The target is a ferritin/DPS domain-containing protein.

Target sequence: MVSNSASGRRKKEVIMATPAINIGIEENARVEIADGVSRVLADSYSLYLKTHNFHWNVTGPMFNSLHNMFEEQYTELATAVDDIAERIRALGARAPGSYSEYAKLTSIPEESSTPDAQEMIRQLVTGHEIVARTAREVFATADEAHDEPTADLLTERMQLHEKTAWMLRSMLE

Starting minibinder: DERADLERRLARVQGRQRELEADIEEMAQDGGFLDGDDLEAFQELLRILEERIRRLRARIAAA

Computed backbone of the complex, before any changes:
């Protein structure tokens, strides 16, 4: 015997088979934070691609130093994007994982040509600053919601990107 | 418990503060901050960490 109430509960039973996230952060806040961290992810992945591109294509008298420095930078970014995406997942959201999604979310312009070494450095300064600003904006949301793991991640990213931008800018002097 | 968790969080944030202070000192020695915007960004991050430390200490004291 299946009562009319039991028939109406098919939706509830499906819901109960997938437990809701319960980590002490309200769902509205989790969604807002995850949307913001997704922008950090898109910026980081876009910067990774740009840095990788410049590592392959740099020429000139600074080749050895830039080739090595860009490799260190994109290698660090490759690790960071995993940490960032996993934080999005921990908040209960899908991590964006396609080029088209990243293109819509990122503020970092793509480079489809081969600029000279000085312009490569300028674009990376801009890119690192963009990620730092995006991380700073999302930090305020995470901090207000008491999302300490996200706040920790975002301050770590701010520090790394600000230092990297300083190092790159110093090479232009 | 809550107090122990707060103390672990405090230690983590203090560690990041020390790393940031060391980075600022290193950069100042290696050529300094040629752009005031660079220095301001690092000082703003340091203020963020100091505020988080202050709030964590207050919560620990109240626990």
């Amino acid at each position: 015997m299946v009562s009319n109430s039991a028939s109406g509960r098919r939706k509830k039973e499906v819901i109960m088979a997938t437990p809701a996230i319960n980590i002490g952060i309200e769902e509205n806040a989790r969604v807002e934070i995850a949307d913001g961290v997704s922008r950090v992810l898109a910026d980081s992945y876009s910067l990774y691609l740009k840095t990788h591109n410049f590592h392959w294509n740099v020429t000139g008298p600074m080749f050895n130093s830039l080739h090595n420095m860009f490799e260190e930078q994109y290698t660090e970014l490759a690790t960071a994007v995993d940490d960032i995406a996993e934080r999005i997942r921990a908040l209960g959201a899908r991590a964006p994982g396609s080029y088209s999604e990243y293109a819509k979310l990122t503020s970092i312009p793509e480079e489809s040509s081969t600029p000279d070494a000085q312009e490569m450095i300028r674009q990376l300064v801009t890119g690192h600053e963009i990620v730092a600003r995006t991380a700073r904006e999302v930090f305020a949301t995470a901090d207000e919601a008491h999302d300490e793991p996200t706040a920790d991640l975002l301050t770590e990213r701010m520090q790394l990107h600000e230092k990297t931008a300083w190092m790159l800018r110093s090479m232009l002097e | 418990d809550e107090r122990a968790d707060l103390e672990r969080r405090l230690a983590r944030v203090q560690g990041r503060q020390r790393e940031l202070e060391a980075d600022i000192e290193e950069m100042a020695q290696d050529g300094g901050f040629l752009d005031g915007d660079d220095l301001e960004a690092f000082q703003e991050l340091l203020r963020i960490l100091e505020e988080r430390i202050r709030r964590l200490r207050a919560r620990i004291a109240a626990a």

All structures and binding effects here are predictions from modelled interfaces, not measurements.

## Mutant 1: R9N+E44R

The binder's Arg9, in helix 1, rests against target Glu148, and its Glu44, in helix 2, grazes target Arg136. (Throughout, residues numbered above 100 are the target's and the rest are the binder's.) Predicted binding shows no real change from the starting design, which remains the incumbent, or best design so far. Asn9 keeps the Glu148 contact, while Arg44 brings like charge near Arg136 at no evident net cost.

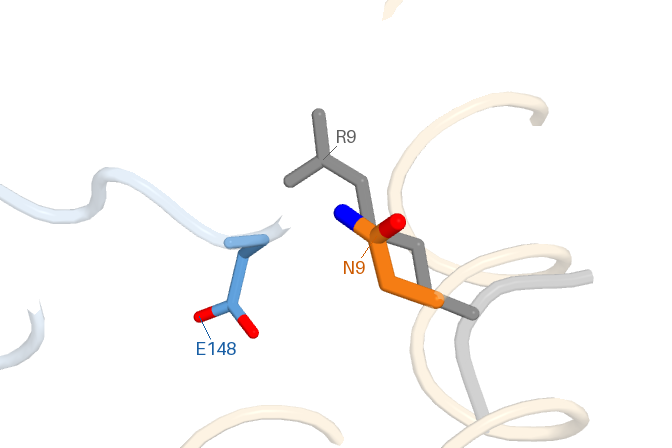
R9N beside target Glu148, with the old side chain gray, the new one orange and target residues blue. Dashes in these pictures mark polar contacts in a single prediction; the description keeps to bonds found in a majority of the models.

## Mutant 2: I48V

Ile48, in helix 2, lies against Phe139. Think of I48V as a downgrade to predicted binding. Valine still reaches the ring, but with one carbon fewer it probably covers it less well. The salt bridge from Arg52 to Asp152 also disappears.

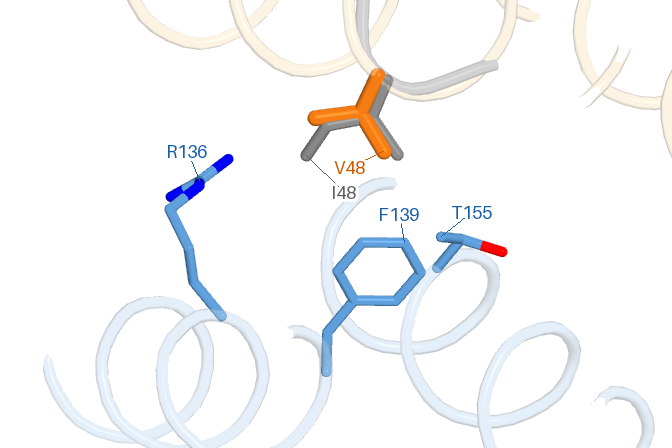
I48V with target Arg136, Phe139 and Thr155.

## Mutant 3: L45Y+R52D

In helix 2, Leu45 nestles among Thr155, Met158 and Gln159, while Arg52 touches Phe139 and forms salt bridges with Glu148 and Asp152. It seems from the model that this mutant binds far less strongly than the incumbent. No reliable pose emerges. Aspartate would face two acidic residues and tyrosine may crowd the leucine's site, so either could be responsible.

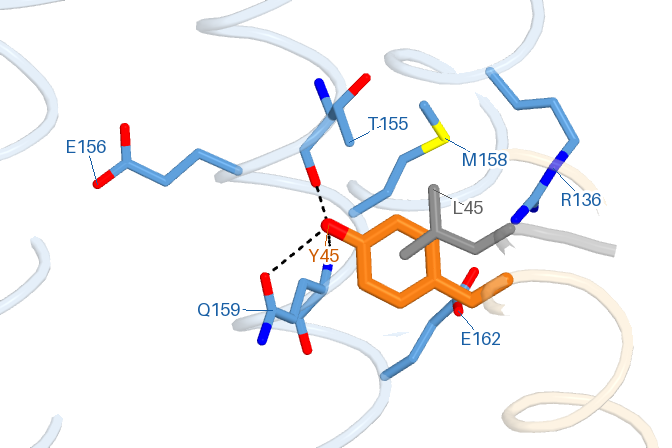
L45Y with target Arg136, Thr155, Glu156, Met158, Gln159 and Glu162.

## Mutant 4: R12N+D23P+F33M+F42K

In helix 1, Arg12 pairs with Asp152, and Asp23 bonds to Gln159 and Lys163. Loop residue Phe33 brushes Trp166, and Phe42 in helix 2 meets Glu162, Lys163 and Trp166. The prediction is a large regression, with no dependable placement of the binder. Losing two salt bridges, putting proline in a helix and bringing lysine near Lys163 are all plausible causes.

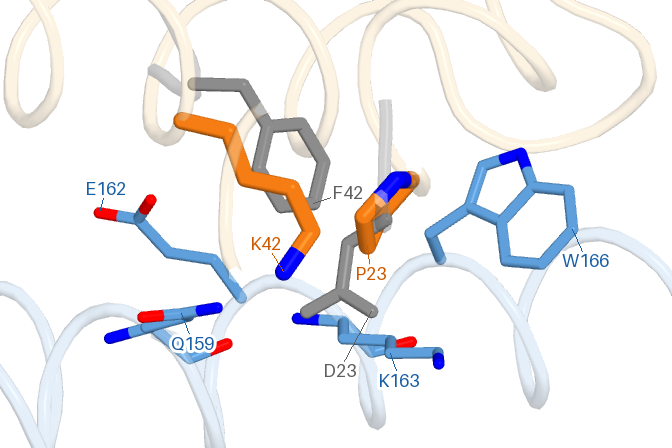
F42K and D23P, laid onto the earlier design's pose, with target Gln159, Glu162, Lys163 and Trp166.

## Mutant 5: D30V+I48V

Asp30, in the loop, skims Trp166, and Ile48 contacts Phe139. The pair counts as a downgrade to computed binding. Both valines keep those contacts. Since I48V is unfavorable alone, it may account for the loss here too.

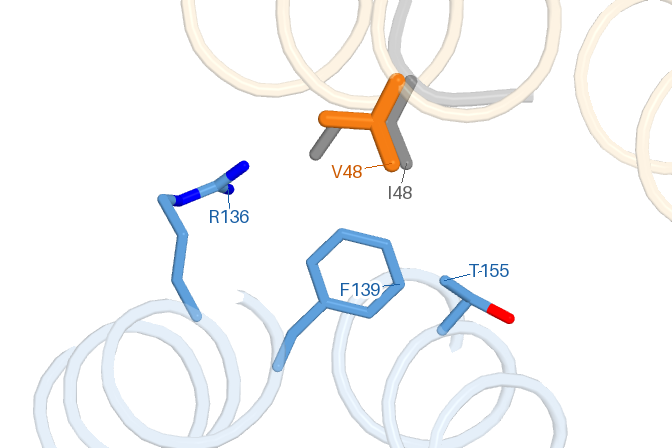
I48V with target Arg136, Phe139 and Thr155.

## Mutant 6: D38E+E44D

Asp38, in helix 2, forms a salt bridge with Arg169 but sits near the like-charged Glu129, while Glu44 hardly reaches Arg136. This mutant is predicted to bind more strongly and becomes the incumbent.

Glu38 keeps both charge interactions and also lies against Trp166 and Arg169, and Asp44 forms a salt bridge with Arg136. Elsewhere, Phe33 meets Glu173 and Ala41 gains a backbone hydrogen bond to Arg136. Both charges are conserved, so side-chain length probably matters, though the credit cannot be divided.

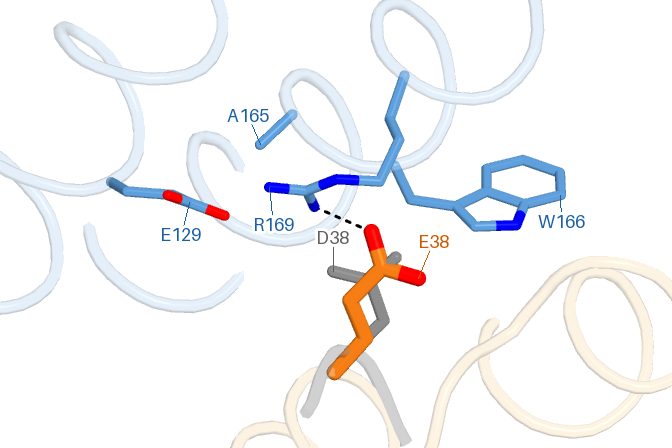
D38E with target Glu129, Ala165, Trp166 and Arg169.

## Mutant 7: D23Q+D35Y+A41R+L49D

Asp23 engages Gln159 and Lys163, and loop residue Asp35 has no lasting partner. In helix 2, Ala41 bonds to Arg136 and Leu49 touches Thr155. Modelled binding falls far below the incumbent's, and the pose is uncertain. Glutamine cannot keep the Lys163 salt bridge, and Arg41 may repel Arg136, but neither effect is isolated.

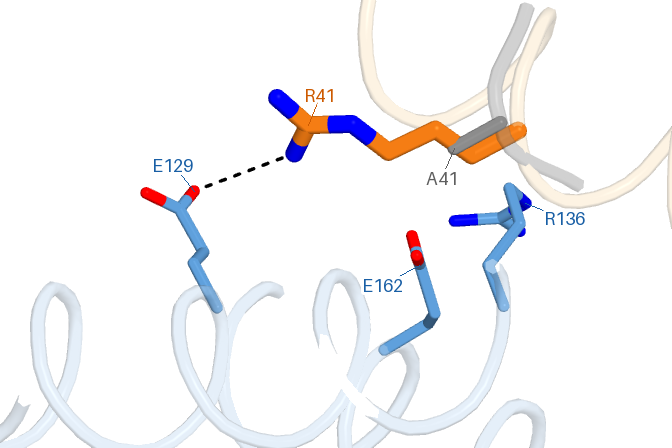
A41R with target Glu129, Arg136 and Glu162.

## Mutant 8: F42T

Phe42 lies along Glu162 and Lys163. Think of F42T as a step down in expected binding. Threonine only just reaches Glu162, and Phe33 loses Glu173. A short, branched side chain seems unable to span the gap.

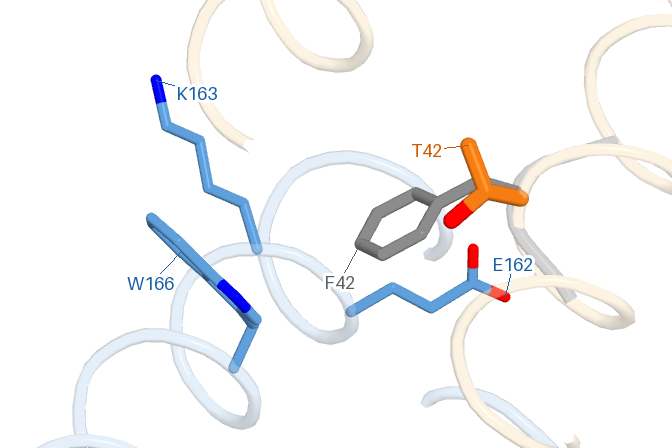
F42T with target Glu162, Lys163 and Trp166.

## Mutant 9: R12A+L45F

Arg12 pairs with Asp152, and Leu45 sits among Thr155, Met158 and Gln159. The mutant appears in the model to bind far more weakly, without a trustworthy pose. This is the second poor result with a ring at position 45, which suggests crowding, although both mutants also remove a salt-bridging arginine.

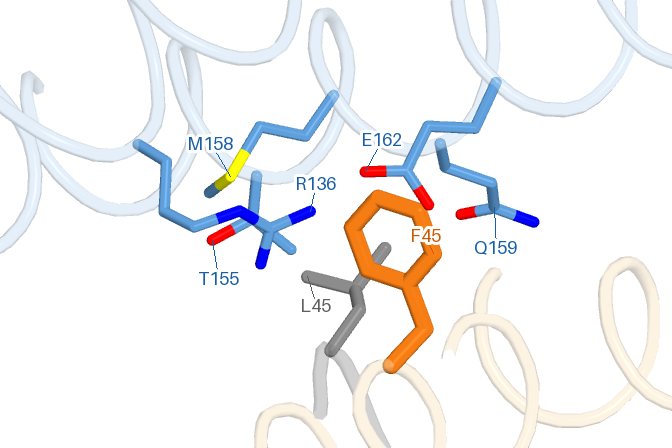
L45F with target Arg136, Thr155, Met158, Gln159 and Glu162.

## Mutant 10: R9T+E19D+L20P+D44L

Arg9 touches Glu148, and Asp44 pairs with Arg136. In helix 1, Leu20 rests on Gln159, which Glu19 only brushes. The computed result is a severe regression, with no credible docked arrangement. Pro20 probably disrupts the helix, and Leu44 cannot form a salt bridge, but the individual costs are unknown.

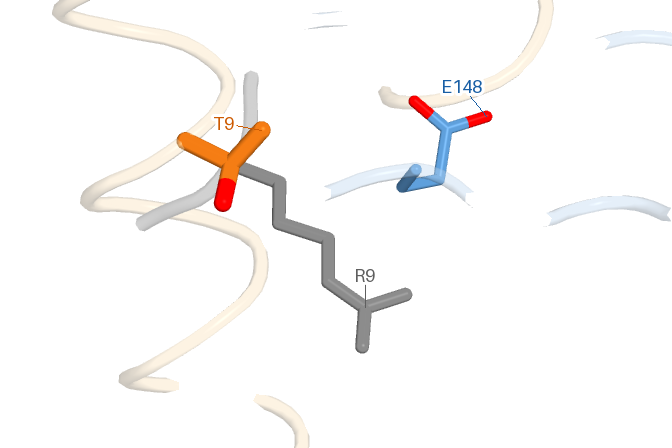
R9T beside target Glu148.

## Mutant 11: R9W

Arg9 contacts only Glu148. Think of R9W as an upgrade to predicted binding, and as the new incumbent. Tryptophan spreads across Glu148, Pro149 and Asp152. Its broad ring likely buries enough surface to outweigh the accompanying loss of the salt bridge between Arg52 and Asp152.

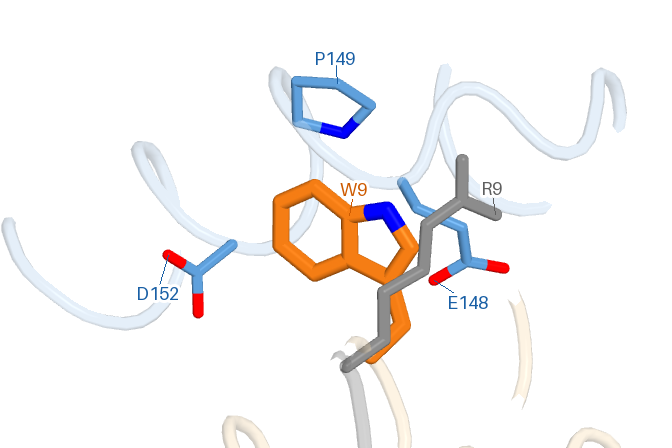
R9W with target Glu148, Pro149 and Asp152.

## Mutant 12: R16H

Arg16, in helix 1, lies against Asp152 and Glu156, forming a salt bridge with the former. The mutant seems to bind about as strongly as the incumbent in the model, and is not kept. His16 hydrogen-bonds to Asp152 and still touches Glu156, while Arg12 gains a salt bridge to Glu156, perhaps compensating.

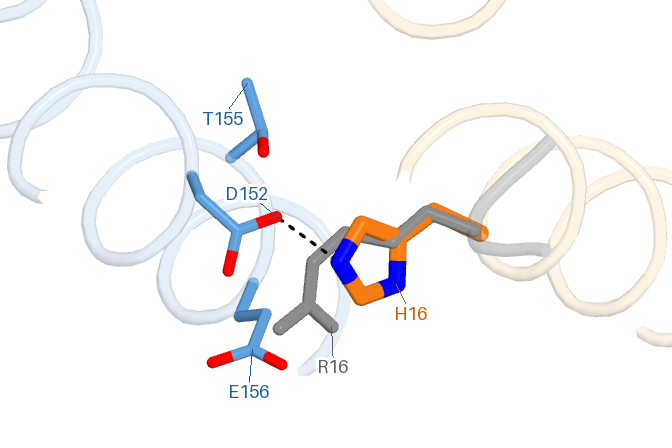
R16H with target Asp152, Thr155 and Glu156.

## Mutant 13: D30I+F42Y

Asp30 now has no stable contact, and Phe42 lies along Glu162 and Lys163. Predicted binding regresses from the incumbent's. Yet Ile30 reaches Trp166, and Tyr42 touches Glu162 and hydrogen-bonds to the backbone of Glu162 and Lys163. These added contacts do not explain the loss.

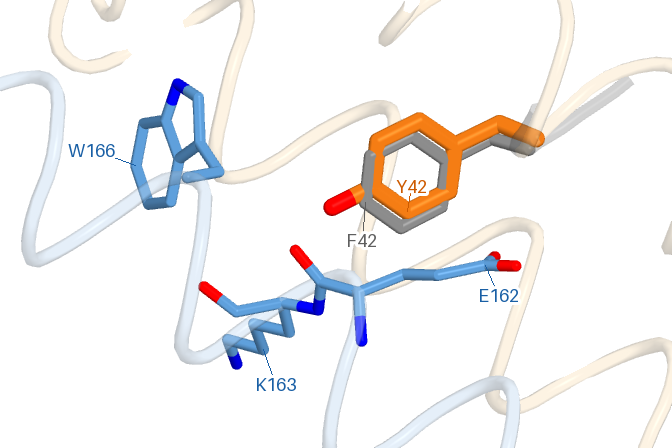
F42Y with target Glu162, Lys163 and Trp166.

## Mutant 14: E19S+L45I

Glu19 grazes Gln159, and Leu45 contacts Thr155, Met158 and Gln159. The pair is neutral for modelled binding, so the incumbent stays. Ser19 hydrogen-bonds to Gln159, while Ile45 trades Thr155 for Glu162. Both changes may be minor, or they may cancel.

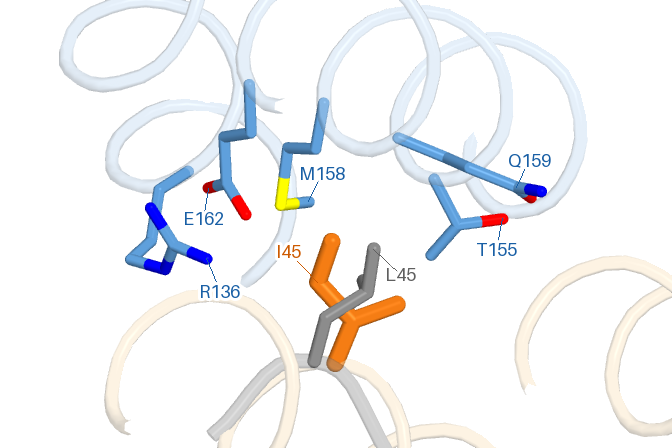
L45I with target Arg136, Thr155, Met158, Gln159 and Glu162.

## Mutant 15: E19S+G32H

Glu19 again only skims Gln159, and loop residue Gly32 makes no consistent contact. This mutant is expected to bind more strongly and takes over as incumbent. Ser19 bonds to Gln159, and His32 settles against Trp166. The histidine ring plausibly adds surface that glycine cannot offer, though neither mutation is tested alone.

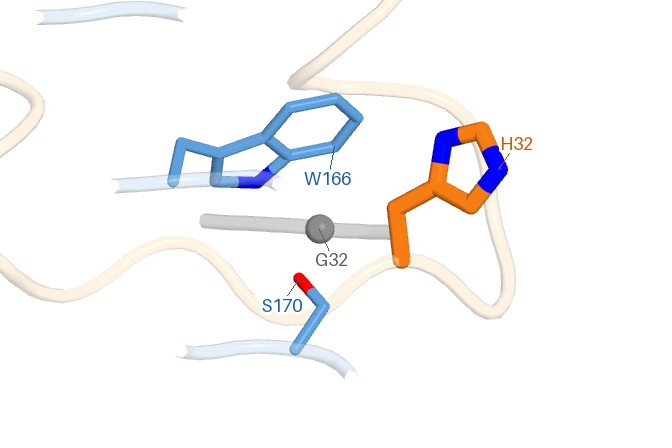
G32H with target Trp166 and Ser170.

## Mutant 16: L20V+D35T+F42M+L49N

Leu20 touches Gln159, Asp35 has no regular partner, Phe42 meets Glu162 and Lys163, and Leu49 touches Thr155. The prediction is an improvement, and all four mutations enter the incumbent.

Val20 keeps Gln159 and Met42 keeps Glu162, while Thr35 and Asn49 lightly brush Arg169 and Thr155, respectively. Elsewhere, Arg16 gains a salt bridge to Glu156, Ser19 a backbone hydrogen bond to Gln159, and Ala41 a contact with Glu162. Some contacts go, including the salt bridge from Arg59 to Glu148. The benefit may come from a small resettling of the whole interface.

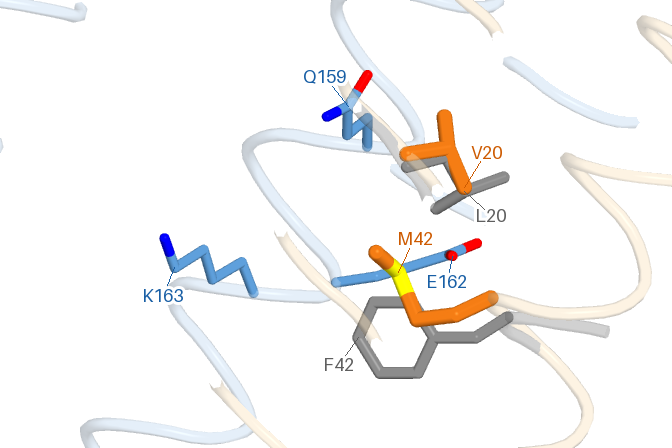
F42M and L20V with target Gln159, Glu162 and Lys163.

## Mutant 17: M27I

Met27, in helix 1, leans on Trp166. Think of M27I as a downgrade to computed binding. Isoleucine keeps that contact, but Phe33 loses Ser170 and Glu173, and Met42 loses Glu162. The stiffer, branched side chain may displace the neighboring loop.

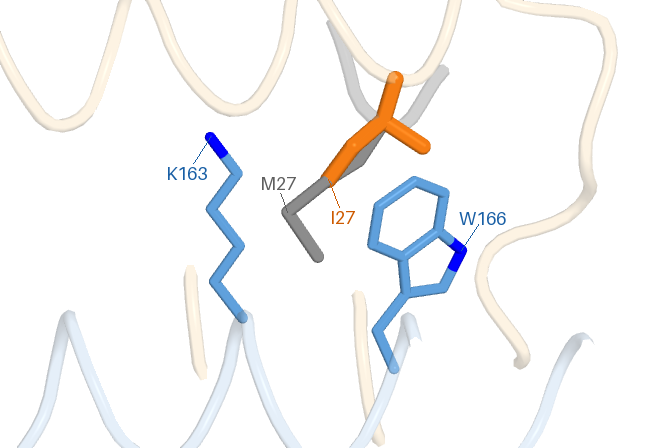
M27I with target Lys163 and Trp166.

## Mutant 18: S19L+L34W+E38F+R52K

Ser19 bonds to Gln159, loop residue Leu34 touches Trp166, and Glu38 meets Trp166 and pairs with Arg169. Arg52 engages Phe139, Glu148, Asp152 and Thr155. It seems from the model that this mutant binds far less strongly than the incumbent.

Leu19 has no steady partner, and Lys52 keeps only the Glu148 salt bridge. Trp34 and Phe38 both touch Trp166, and Phe38 reaches Glu162, but the Arg169 bridge is gone. Asp23, Glu26 and His32 also lose interactions. New contacts by Arg12 and Arg16 apparently cannot repay so many lost polar bonds.

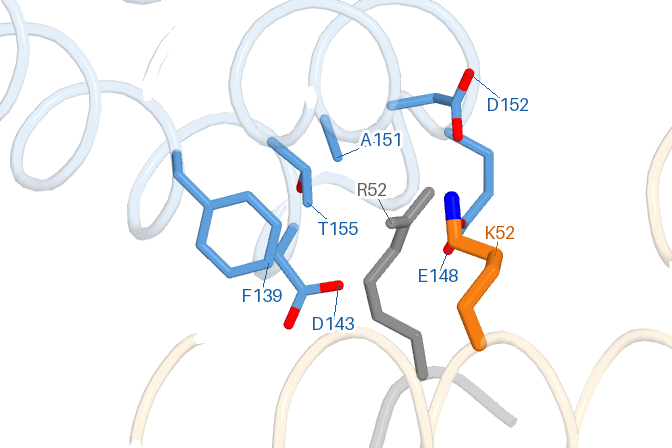
R52K with target Phe139, Asp143, Glu148, Ala151, Asp152 and Thr155.

## Mutant 19: M27I+L45I

Met27 rests on Trp166, and Leu45 on Thr155, Met158 and Gln159. Predicted binding regresses from the incumbent's. Ile27 keeps Trp166, Ile45 loses Thr155, and Ile48 gains Met158. Phe33 and Met42 lose the same contacts as with M27I alone, pointing to that mutation as the likely cause.

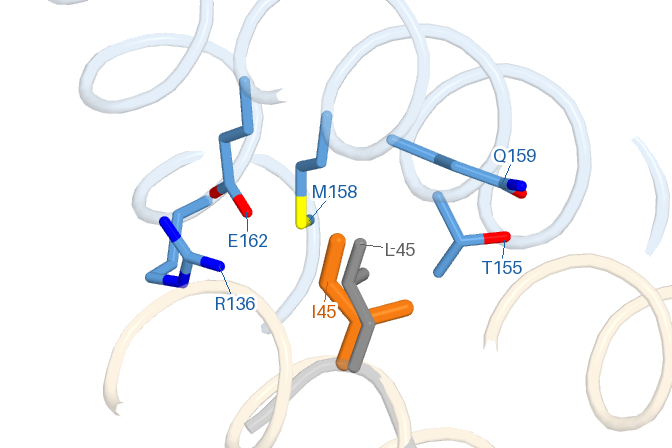
L45I with target Arg136, Thr155, Met158, Gln159 and Glu162.

## What the target favors

The best design is mutant 16, which carries R9W+E19S+L20V+G32H+D35T+D38E+F42M+E44D+L49N. It is predicted to bind far better than the starting design, with a confidently modelled interface.

Final binder: DERADLERWLARVQGRQRSVEADIEEMAQDGHFLTGDELEAMQDLLRINEERIRRLRARIAAA

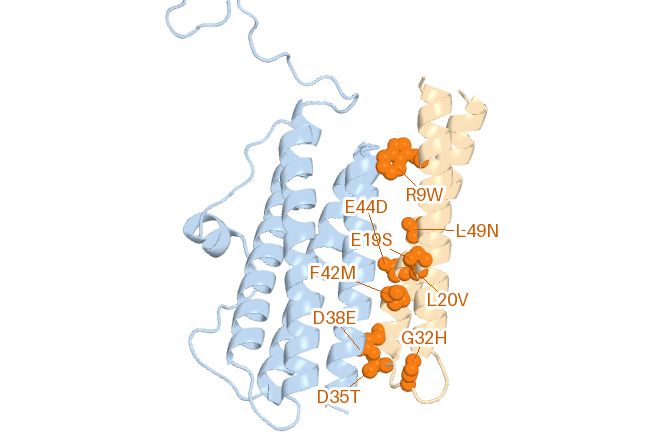
The final complex, with the target pale blue, the binder pale orange and side chains that differ from the start as orange spheres.

The predictions favor a binder whose charges complement the target's. Arginines at 12, 16, 52 and 55 face the acidic Asp143, Glu148, Asp152 and Glu156, though histidine serves at 16. Acidic residues at 23 and 26 meet Lys163, with Glu38 at Arg169 and Asp44 at Arg136. Ser19 and Asp23 supply hydrogen bonds to Gln159.

Single mutations give the clearest guidance on shape, favoring a broad tryptophan at 9, flexible methionine over isoleucine at 27, and isoleucine over valine at 48. Position 42 appears to need a nonpolar side chain with reach, such as phenylalanine or methionine, and 45 an aliphatic one such as leucine. Met27, His32, Phe33, Leu34 and Glu38 together surround Trp166.

The models argue against threonine at 42 and, less certainly because these come only in combinations, against prolines in helix 1, rings at 45, tyrosine or lysine at 42, and replacing Arg52.